Q: What is the target, and what is the starting design?

A: The target is a histidine phosphatase family protein from Bacteroidota, possibly a single domain of it: MKTLIVARHAKSSWEFPQLNDEDRPLLNKGKKRTHKVIQALQDKDFTKPQLIISSHAVRAFETARMFASFLHYPENQIQISQTVYYGNKDHITDLFYSLDDDIECVMIVGHNPNILAFVNQFLTEPLDSLPTSGVVILELPIDKWTQLSESKAIKMMKIFPKETGKQPNA

The binder is a nanobody, numbered sequentially along its chain: QVQLVESGGGLVRTGGSLRLSCAASGSISSIYRTKWYRQAPGLQREWIATIYFNGQASYASSVEGRFTGSRENEETVYLYLNNLEPEDTAVYYCEVFEIGKPESYWGQGTQVTVSS

Here is the predicted structure of the unmutated complex.
């Protein structure tokens, strides 16, 4: 059994046009939404990650730091990846093939559209969206990471931030 | 305020080595990454290495295996330049990004000259 915890980075700022895209910081609103997602996770029973992989973009790493703090995962052990920033779903999937099979749970923090595409390959019914700060937890019936691309999740948990301005019966 | 100083450049013969230093002075709370660039006369600036806060590093293919970056402490990063060739002649710059801040810092550069 392998577990994937997949997160999209928190909402980031466009207020600094002089910055390269990979350097854009989080908005305070994005940090607050991420804290609410973490609060919702506190009561959930899920396998904790032995490895956290983050895109090298600042917004992804700052989001990964927040989850690492919650998970008591040492921040300096977060693995930083250019592939999660630049790569498509197949490049992201390839990251897992070299992992030690004793690792049972991996968290990855990335960017749409590719991080949503990565999640959807494991789902019989694909998700329409993965919001910023959103988390998806997948349980995969595999023993080796080399089996990842052929696998479908047997269980999925979604923890998404509240939608502001949503229709009243929600 | 953060000030950034590159040092360690100089004149060296082909096959020689240098150690470049990128040092932040002043108050700094958290460096996320230090990037190294170089610019040869008449050419565009080229990224060559990134060293992260946790010691993880990545390199451009042009320097991989010859250049090695390491973090000395929270304020200082080294770039070891080995097996230098005349085409490595350039001004070398570092850029430091502080986590949680919407800006980066650059040094003035250090000249590396490799003679045949």
């Amino acid at each position: 059994m392998k577990t994937l915890i997949v997160a999209r980075h928190a909402k980031s700022s466009w207020e600094f046009p002089q910055l390269n895209d990979e350097d854009r910081p989080l908005l305070n609103k994005g940090k607050k939404r991420t804290h609410k997602v973490i609060q919702a996770l506190q009561d959930k029973d899920f396998t904790k990650p032995q490895l956290i992989i983050s895109s090298h973009a600042v917004r992804a790493f700052e989001t990964a730091r927040m989850f690492a703090s919650f998970l008591h995962y040492p921040e300096n052990q977060i693995q930083i990846s250019q592939t999660v920033y630049y790569g498509n779903k197949d490049h992201i999937t390839d990251l897992f093939y070299s992992l030690d099979d004793d690792i049972e749970c991996v968290m990855i923090v990335g960017h749409n559209p590719n991080i949503l595409a990565f999640v959807n390959q494991f789902l019989t019914e694909p998700l329409d969206s993965l919001p910023t700060s959103g988390v998806v937890i997948l349980e995969l019936p595999i023993d080796k990471w080399t089996q990842l691309s052929e696998s479908k999740a047997i269980k999925m948990m979604k923890i998404f931030p509240k939608e502001t301005g949503k229709q009243p019966n929600a | 305020q953060v000030q950034l100083v590159e040092s360690g450049g100089g004149l060296v013969r082909t096959g020689g080595s240098l150690r470049l230093s990128c040092a932040a002075s002043g108050s700094i709370s958290s460096i996320y990454r230090t990037k190294w660039y170089r610019q040869a006369p008449g050419l565009q600036r080229e990224w060559i290495a990134t060293i992260y806060f946790n010691g993880q590093a990545s390199y451009a293919s042009s320097v991989e295996g010859r250049f090695t970056g390491s973090r000395e402490n929270e304020e200082t990063v080294y770039l070891y330049l080995n097996n230098l060739e005349p085409e490595d002649t350039a001004v070398y710059y570092c850029e430091v990004f502080e986590i949680g801040k919407p800006e980066s810092y650059w040094g003035q550069g250090t000249q590396v000259t490799v003679s045949s």

All structures and binding outcomes here are computer predictions, not measurements.

Q: How does the nanobody sit?

A: Its Tyr32, Tyr52, Phe53, Phe97 and Ile99 cover a largely hydrophobic patch formed by the target's His56, Val58, Phe61 and Ile80. Its Arg33 and Lys35 form salt bridges at an acidic pair, the target's Glu22 and Asp23. In CDR2, Asn54 and Gln56 hydrogen-bond to the target's backbone.

Q: Should R33I, in CDR1, count as a gain-of-binding mutant?

A: No, it loses much of its predicted binding. Arg33 pairs with the target's Glu22 and Asp23 and hydrogen-bonds to the His56 backbone. An isoleucine side chain can do neither, and the mutant finds no reliable placement.

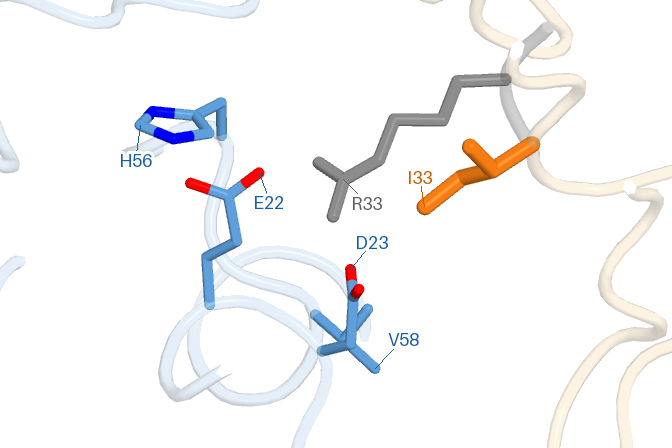
R33I near the target's Glu22, Asp23 and His56, with the old side chain gray, the new one orange and target residues blue. In every panel, a dashed line is a polar contact in that particular model; only those that persist from model to model count as bonds in the text.

Q: Up, down or flat: binding after F97D, in CDR3?

A: Far down, in the model. Phe97 rests against the target's Asp23 and Val58. Aspartate gives up that packing and puts a negative charge beside Asp23, so repulsion probably adds to the cost.

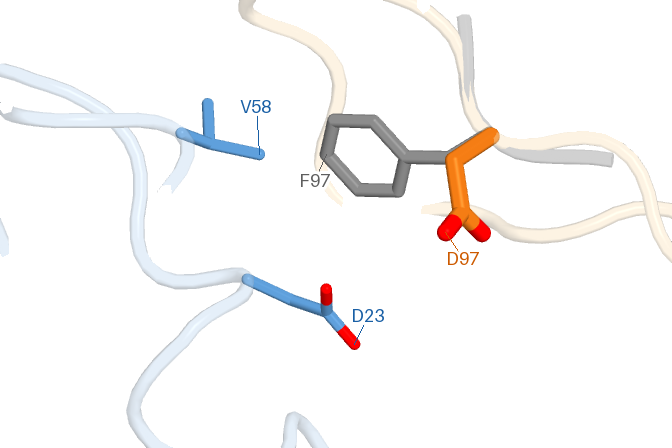
F97D beside the target's Asp23 and Val58.

Q: Does the R33L mutant bind less well than the parent sequence?

A: Yes, it is predicted to bind far less well. Leucine makes no lasting contact where arginine has salt bridges, and a new pairing of the binder's Lys35 with the target's Asp23 does not compensate. Both hydrophobic replacements suggest that this acidic spot needs a positive partner.

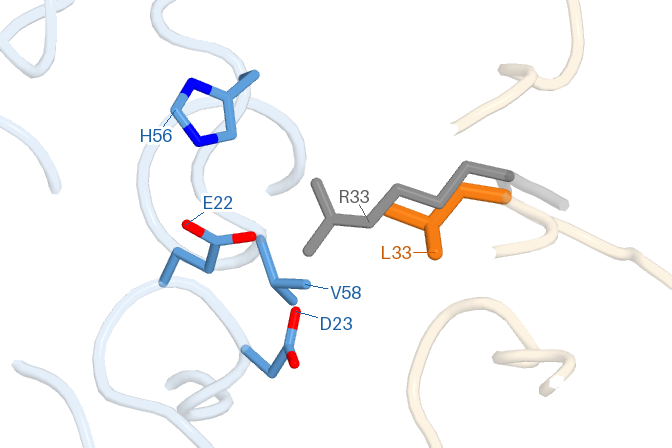
R33L near the target's Glu22, Asp23 and His56.

Q: Is S58A, in CDR2, a gain-of-binding swap?

A: Yes, it gains predicted binding, and the mutant becomes the parent sequence. Serine only grazes the target's Gln82, while alanine settles against it, perhaps because a methyl group fits more easily than a hydroxyl. The binder's Ile99 also reaches the target's Val58. Its Arg33 lets go of Glu22 and His56 but keeps Asp23, and its Tyr32 leaves Ile80, so the contacts explain the gain only partly.

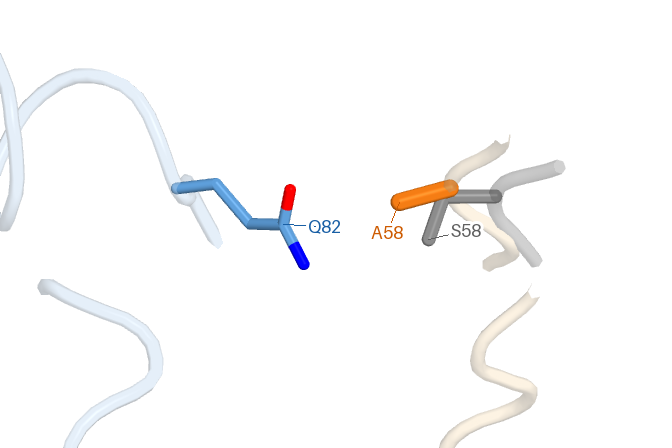
S58A beside the target's Gln82.

Q: Which way does binding go with S30G in CDR1, plus P102A and S104Q in CDR3?

A: Sharply down, by prediction. Ala102 keeps proline's contact with the target's Phe16 and adds Pro25. Position 30 stays out of contact, Gln104 loses serine's faint touch on the target's Leu19, and the binder's Phe53 slips off Ile80. These small shifts do not explain so large a drop.

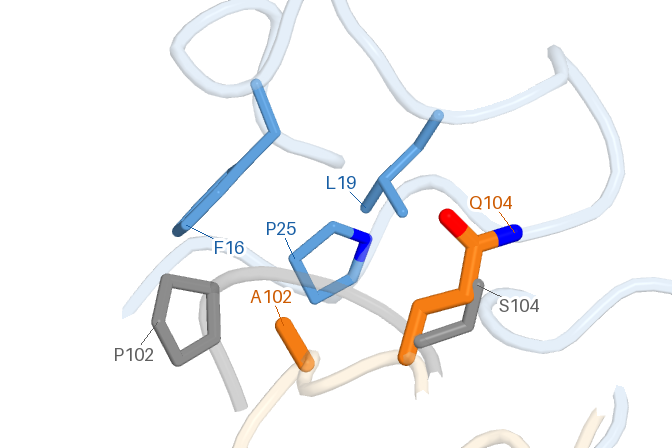
P102A and S104Q near the target's Phe16, Leu19 and Pro25, with the old binder laid onto the new pose.

Q: Does a mutant with Y32F in CDR1, P102T and S104G bind less well than the parent sequence?

A: Yes, its computed binding is weaker. Phe32 keeps the ring against the target's Val58 and Phe61 and adds Ile80, but lacks tyrosine's hydrogen bond to the His56 backbone. Thr102 holds the target's Phe16 and gains a backbone hydrogen bond to Gln18, while Gly104 makes no lasting contact. The missing hydroxyl is a plausible cause, though it is not tested alone.

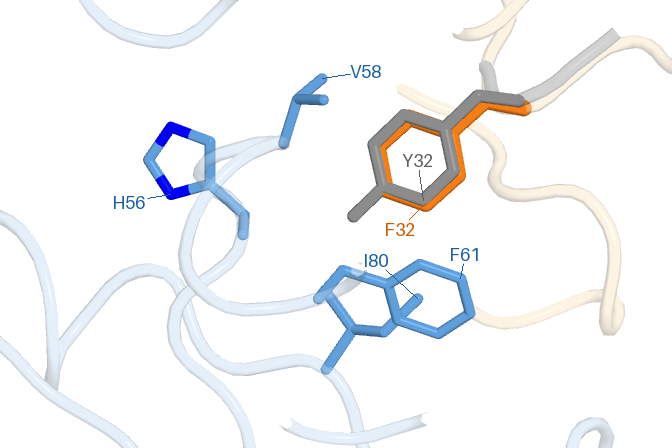
Y32F among the target's His56, Val58, Phe61 and Ile80.

Q: Do Y32L, N54R and CDR3's E103W together gain binding?

A: No, predicted binding falls steeply, and no convincing complex forms. The swaps remove Tyr32's ring and hydroxyl, replace the compact Asn54 that hydrogen-bonds to the target's backbone at Asn76 and Ile78, and add bulk where Glu103 only skims the target. Any of them could contribute.

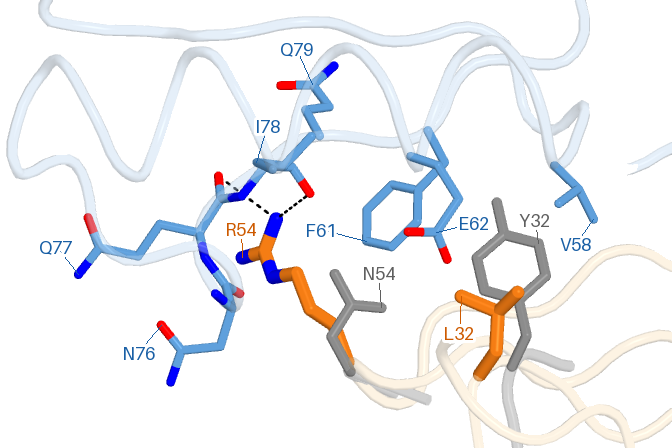
N54R and Y32L near the target's Val58, Phe61, Asn76 and Ile78.

Q: Up, down or flat after A57V in CDR2, F97Y and P102A?

A: Up, in the prediction, and all three join S58A in the parent sequence. Tyr97 keeps phenylalanine's packing against the target's Asp23 and Val58, loses Leu19, and adds a hydrogen bond to the Asp23 backbone. Ala102 touches the target's Pro25 as well as Phe16, and the binder's Tyr32 regains Ile80. Position 57 stays out of contact. The new hydrogen bond is an appealing explanation, but no swap can take sole credit.

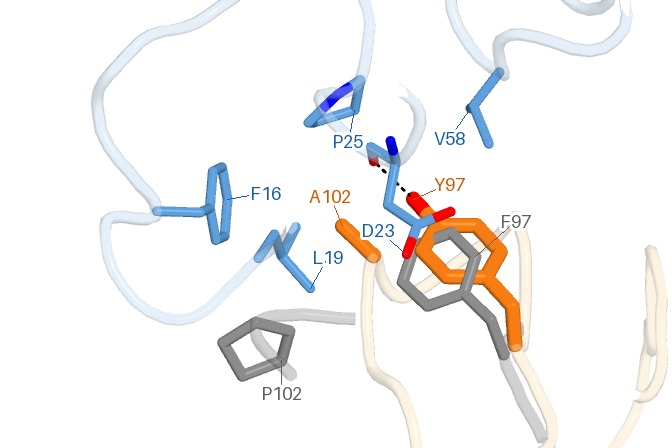
F97Y and P102A near the target's Phe16, Asp23, Pro25 and Val58.

Q: Does Y97R bind less well than this parent sequence?

A: Yes, far less well in the model. Arginine still hydrogen-bonds to the target's Asp23 backbone, but forms no salt bridge and loses Val58. The binder's Ile99 also comes away from the target's Val58 and Glu62. Since either charge fares poorly at position 97, the ring's hydrophobic face seems to matter most.

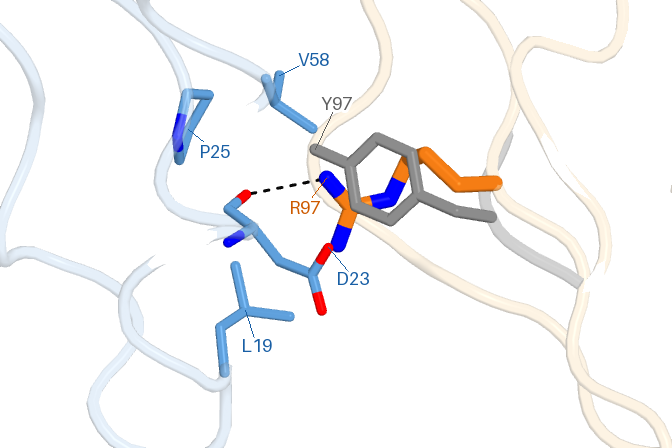
Y97R near the target's Asp23 and Val58.

Q: Is the combination of Y52E in CDR2, E95S in CDR3 and Y97R a gain-of-binding mutant?

A: No, it is predicted to lose heavily, with no dependable docking. Serine removes a negative charge near the target's Asp23, which might help in principle. However, glutamate replaces the ring lying against the target's His56 and Ile80, and Y97R is already costly alone.

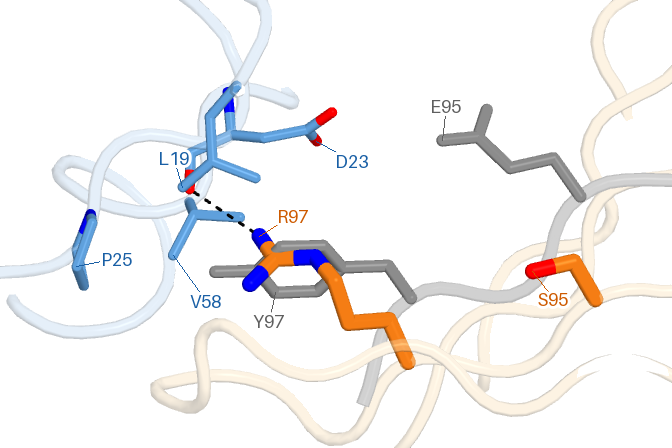
Y97R and E95S near the target's Asp23 and Val58.

Q: Where does binding go after Y32R?

A: Well down, as computed. Tyrosine touches the target's Val58, Phe61 and Ile80 and hydrogen-bonds to the His56 backbone, whereas arginine holds none of these. A flexible, charged side chain appears ill suited to this hydrophobic patch.

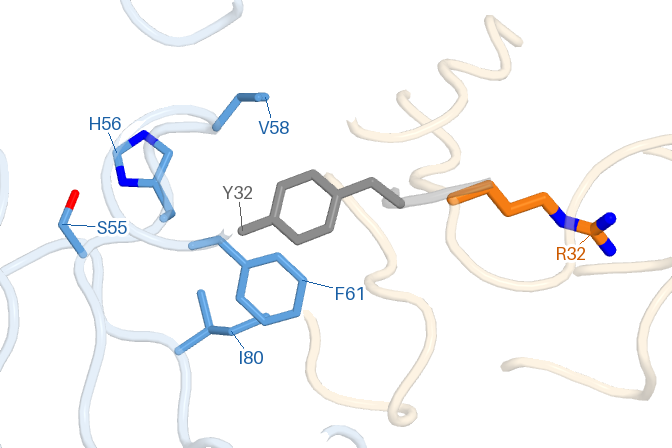
Y32R near the target's His56, Val58, Phe61 and Ile80.

Q: Does a mutant with F53V, Y97W and S104Y bind less well than the parent sequence?

A: Yes, its predicted binding is much weaker. Val53 only brushes the target's Phe61, where phenylalanine also covers Glu75, Asn76 and Ile80, and the binder's neighbouring Asn54 loses Asn76. Trp97 keeps the packing and adds the target's Leu19, but drops the hydrogen bond to Asp23. Tyr104 gains hydrogen bonds to the target's Asn20 and Asp23, which apparently cannot offset the losses.

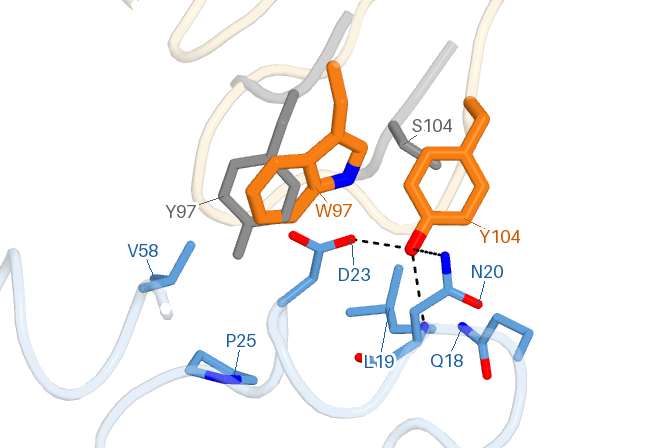
Y97W and S104Y near the target's Leu19, Asn20, Asp23 and Val58.

Q: Should F53W count as a gain-of-binding swap?

A: No, it is predicted to be about neutral, so Phe53 stays. Tryptophan covers the same target residues, Phe61, Glu75, Asn76 and Ile80, while the binder's Tyr32 loses Ile80. The site seems to accept a larger ring without rewarding it.

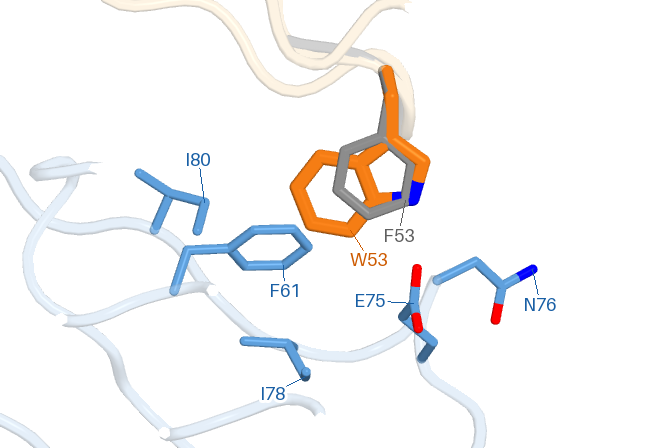
F53W against the target's Phe61, Glu75, Asn76 and Ile80.

Q: Up, down or flat after A102Y?

A: Essentially flat in the model, so Ala102 stays. Tyrosine keeps the target's Pro25 and exchanges the Phe16 contact for a hydrogen bond to Glu62, apparently an even trade.

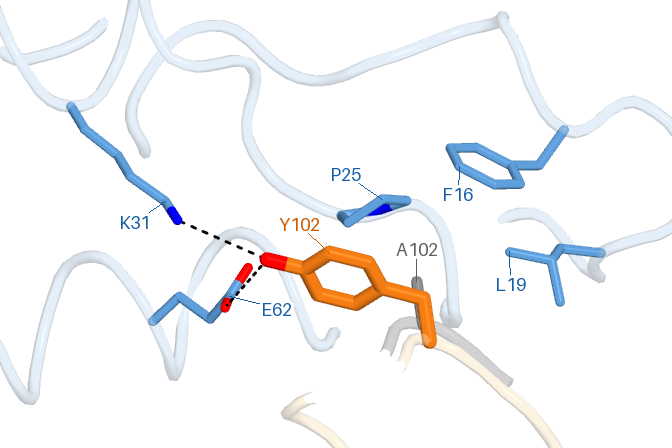
A102Y near the target's Phe16, Pro25 and Glu62.

Q: Does a mutant with Y52R, Y97G and CDR3's I99M bind less well than the parent sequence?

A: Yes, far less well by prediction, and its position on the target is uncertain. Two interface rings disappear, and flexible methionine replaces the isoleucine nestled against the target's Val58, Phe61 and Glu62. Lost packing is the likely cause, though the swaps cannot be separated.

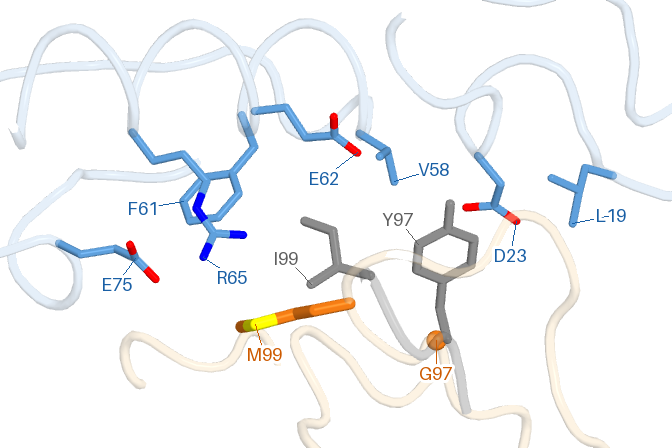
I99M and Y97G near the target's Asp23, Val58, Phe61 and Glu62, with the mutant laid onto the parent's pose.

Q: Which design comes out best?

A: The one carrying A57V, S58A, F97Y and P102A, which has a confidently modelled interface and far better predicted binding than the start: QVQLVESGGGLVRTGGSLRLSCAASGSISSIYRTKWYRQAPGLQREWIATIYFNGQVAYASSVEGRFTGSRENEETVYLYLNNLEPEDTAVYYCEVYEIGKAESYWGQGTQVTVSS

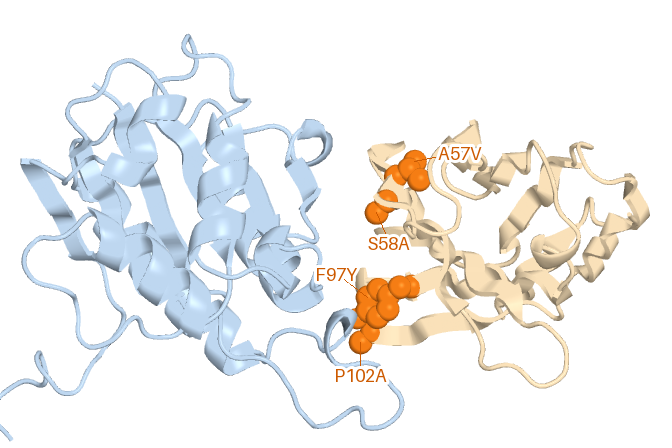
The final complex, with the target pale blue, the binder pale orange and the changed side chains as orange spheres.

Q: What does this target want from a binder?

A: The predictions favor aromatic rings over the target's His56, Val58, Phe61 and Ile80. On the binder, that means tyrosine at 32 and 97, where each also hydrogen-bonds to the target's backbone, and phenylalanine or tryptophan at 53. They favor Arg33 facing the target's acidic pair and alanine at 58 against its Gln82, while position 102 accepts alanine or tyrosine.

The binder's Tyr52, Asn54 and Ile99 look worth keeping, though they change only in combination, and the untested Lys35 and Gln56 supply further polar contacts. The predictions disfavor aliphatic side chains at 33, arginine at 32, either charge at 97, and giving up central rings for extra contacts at the edge.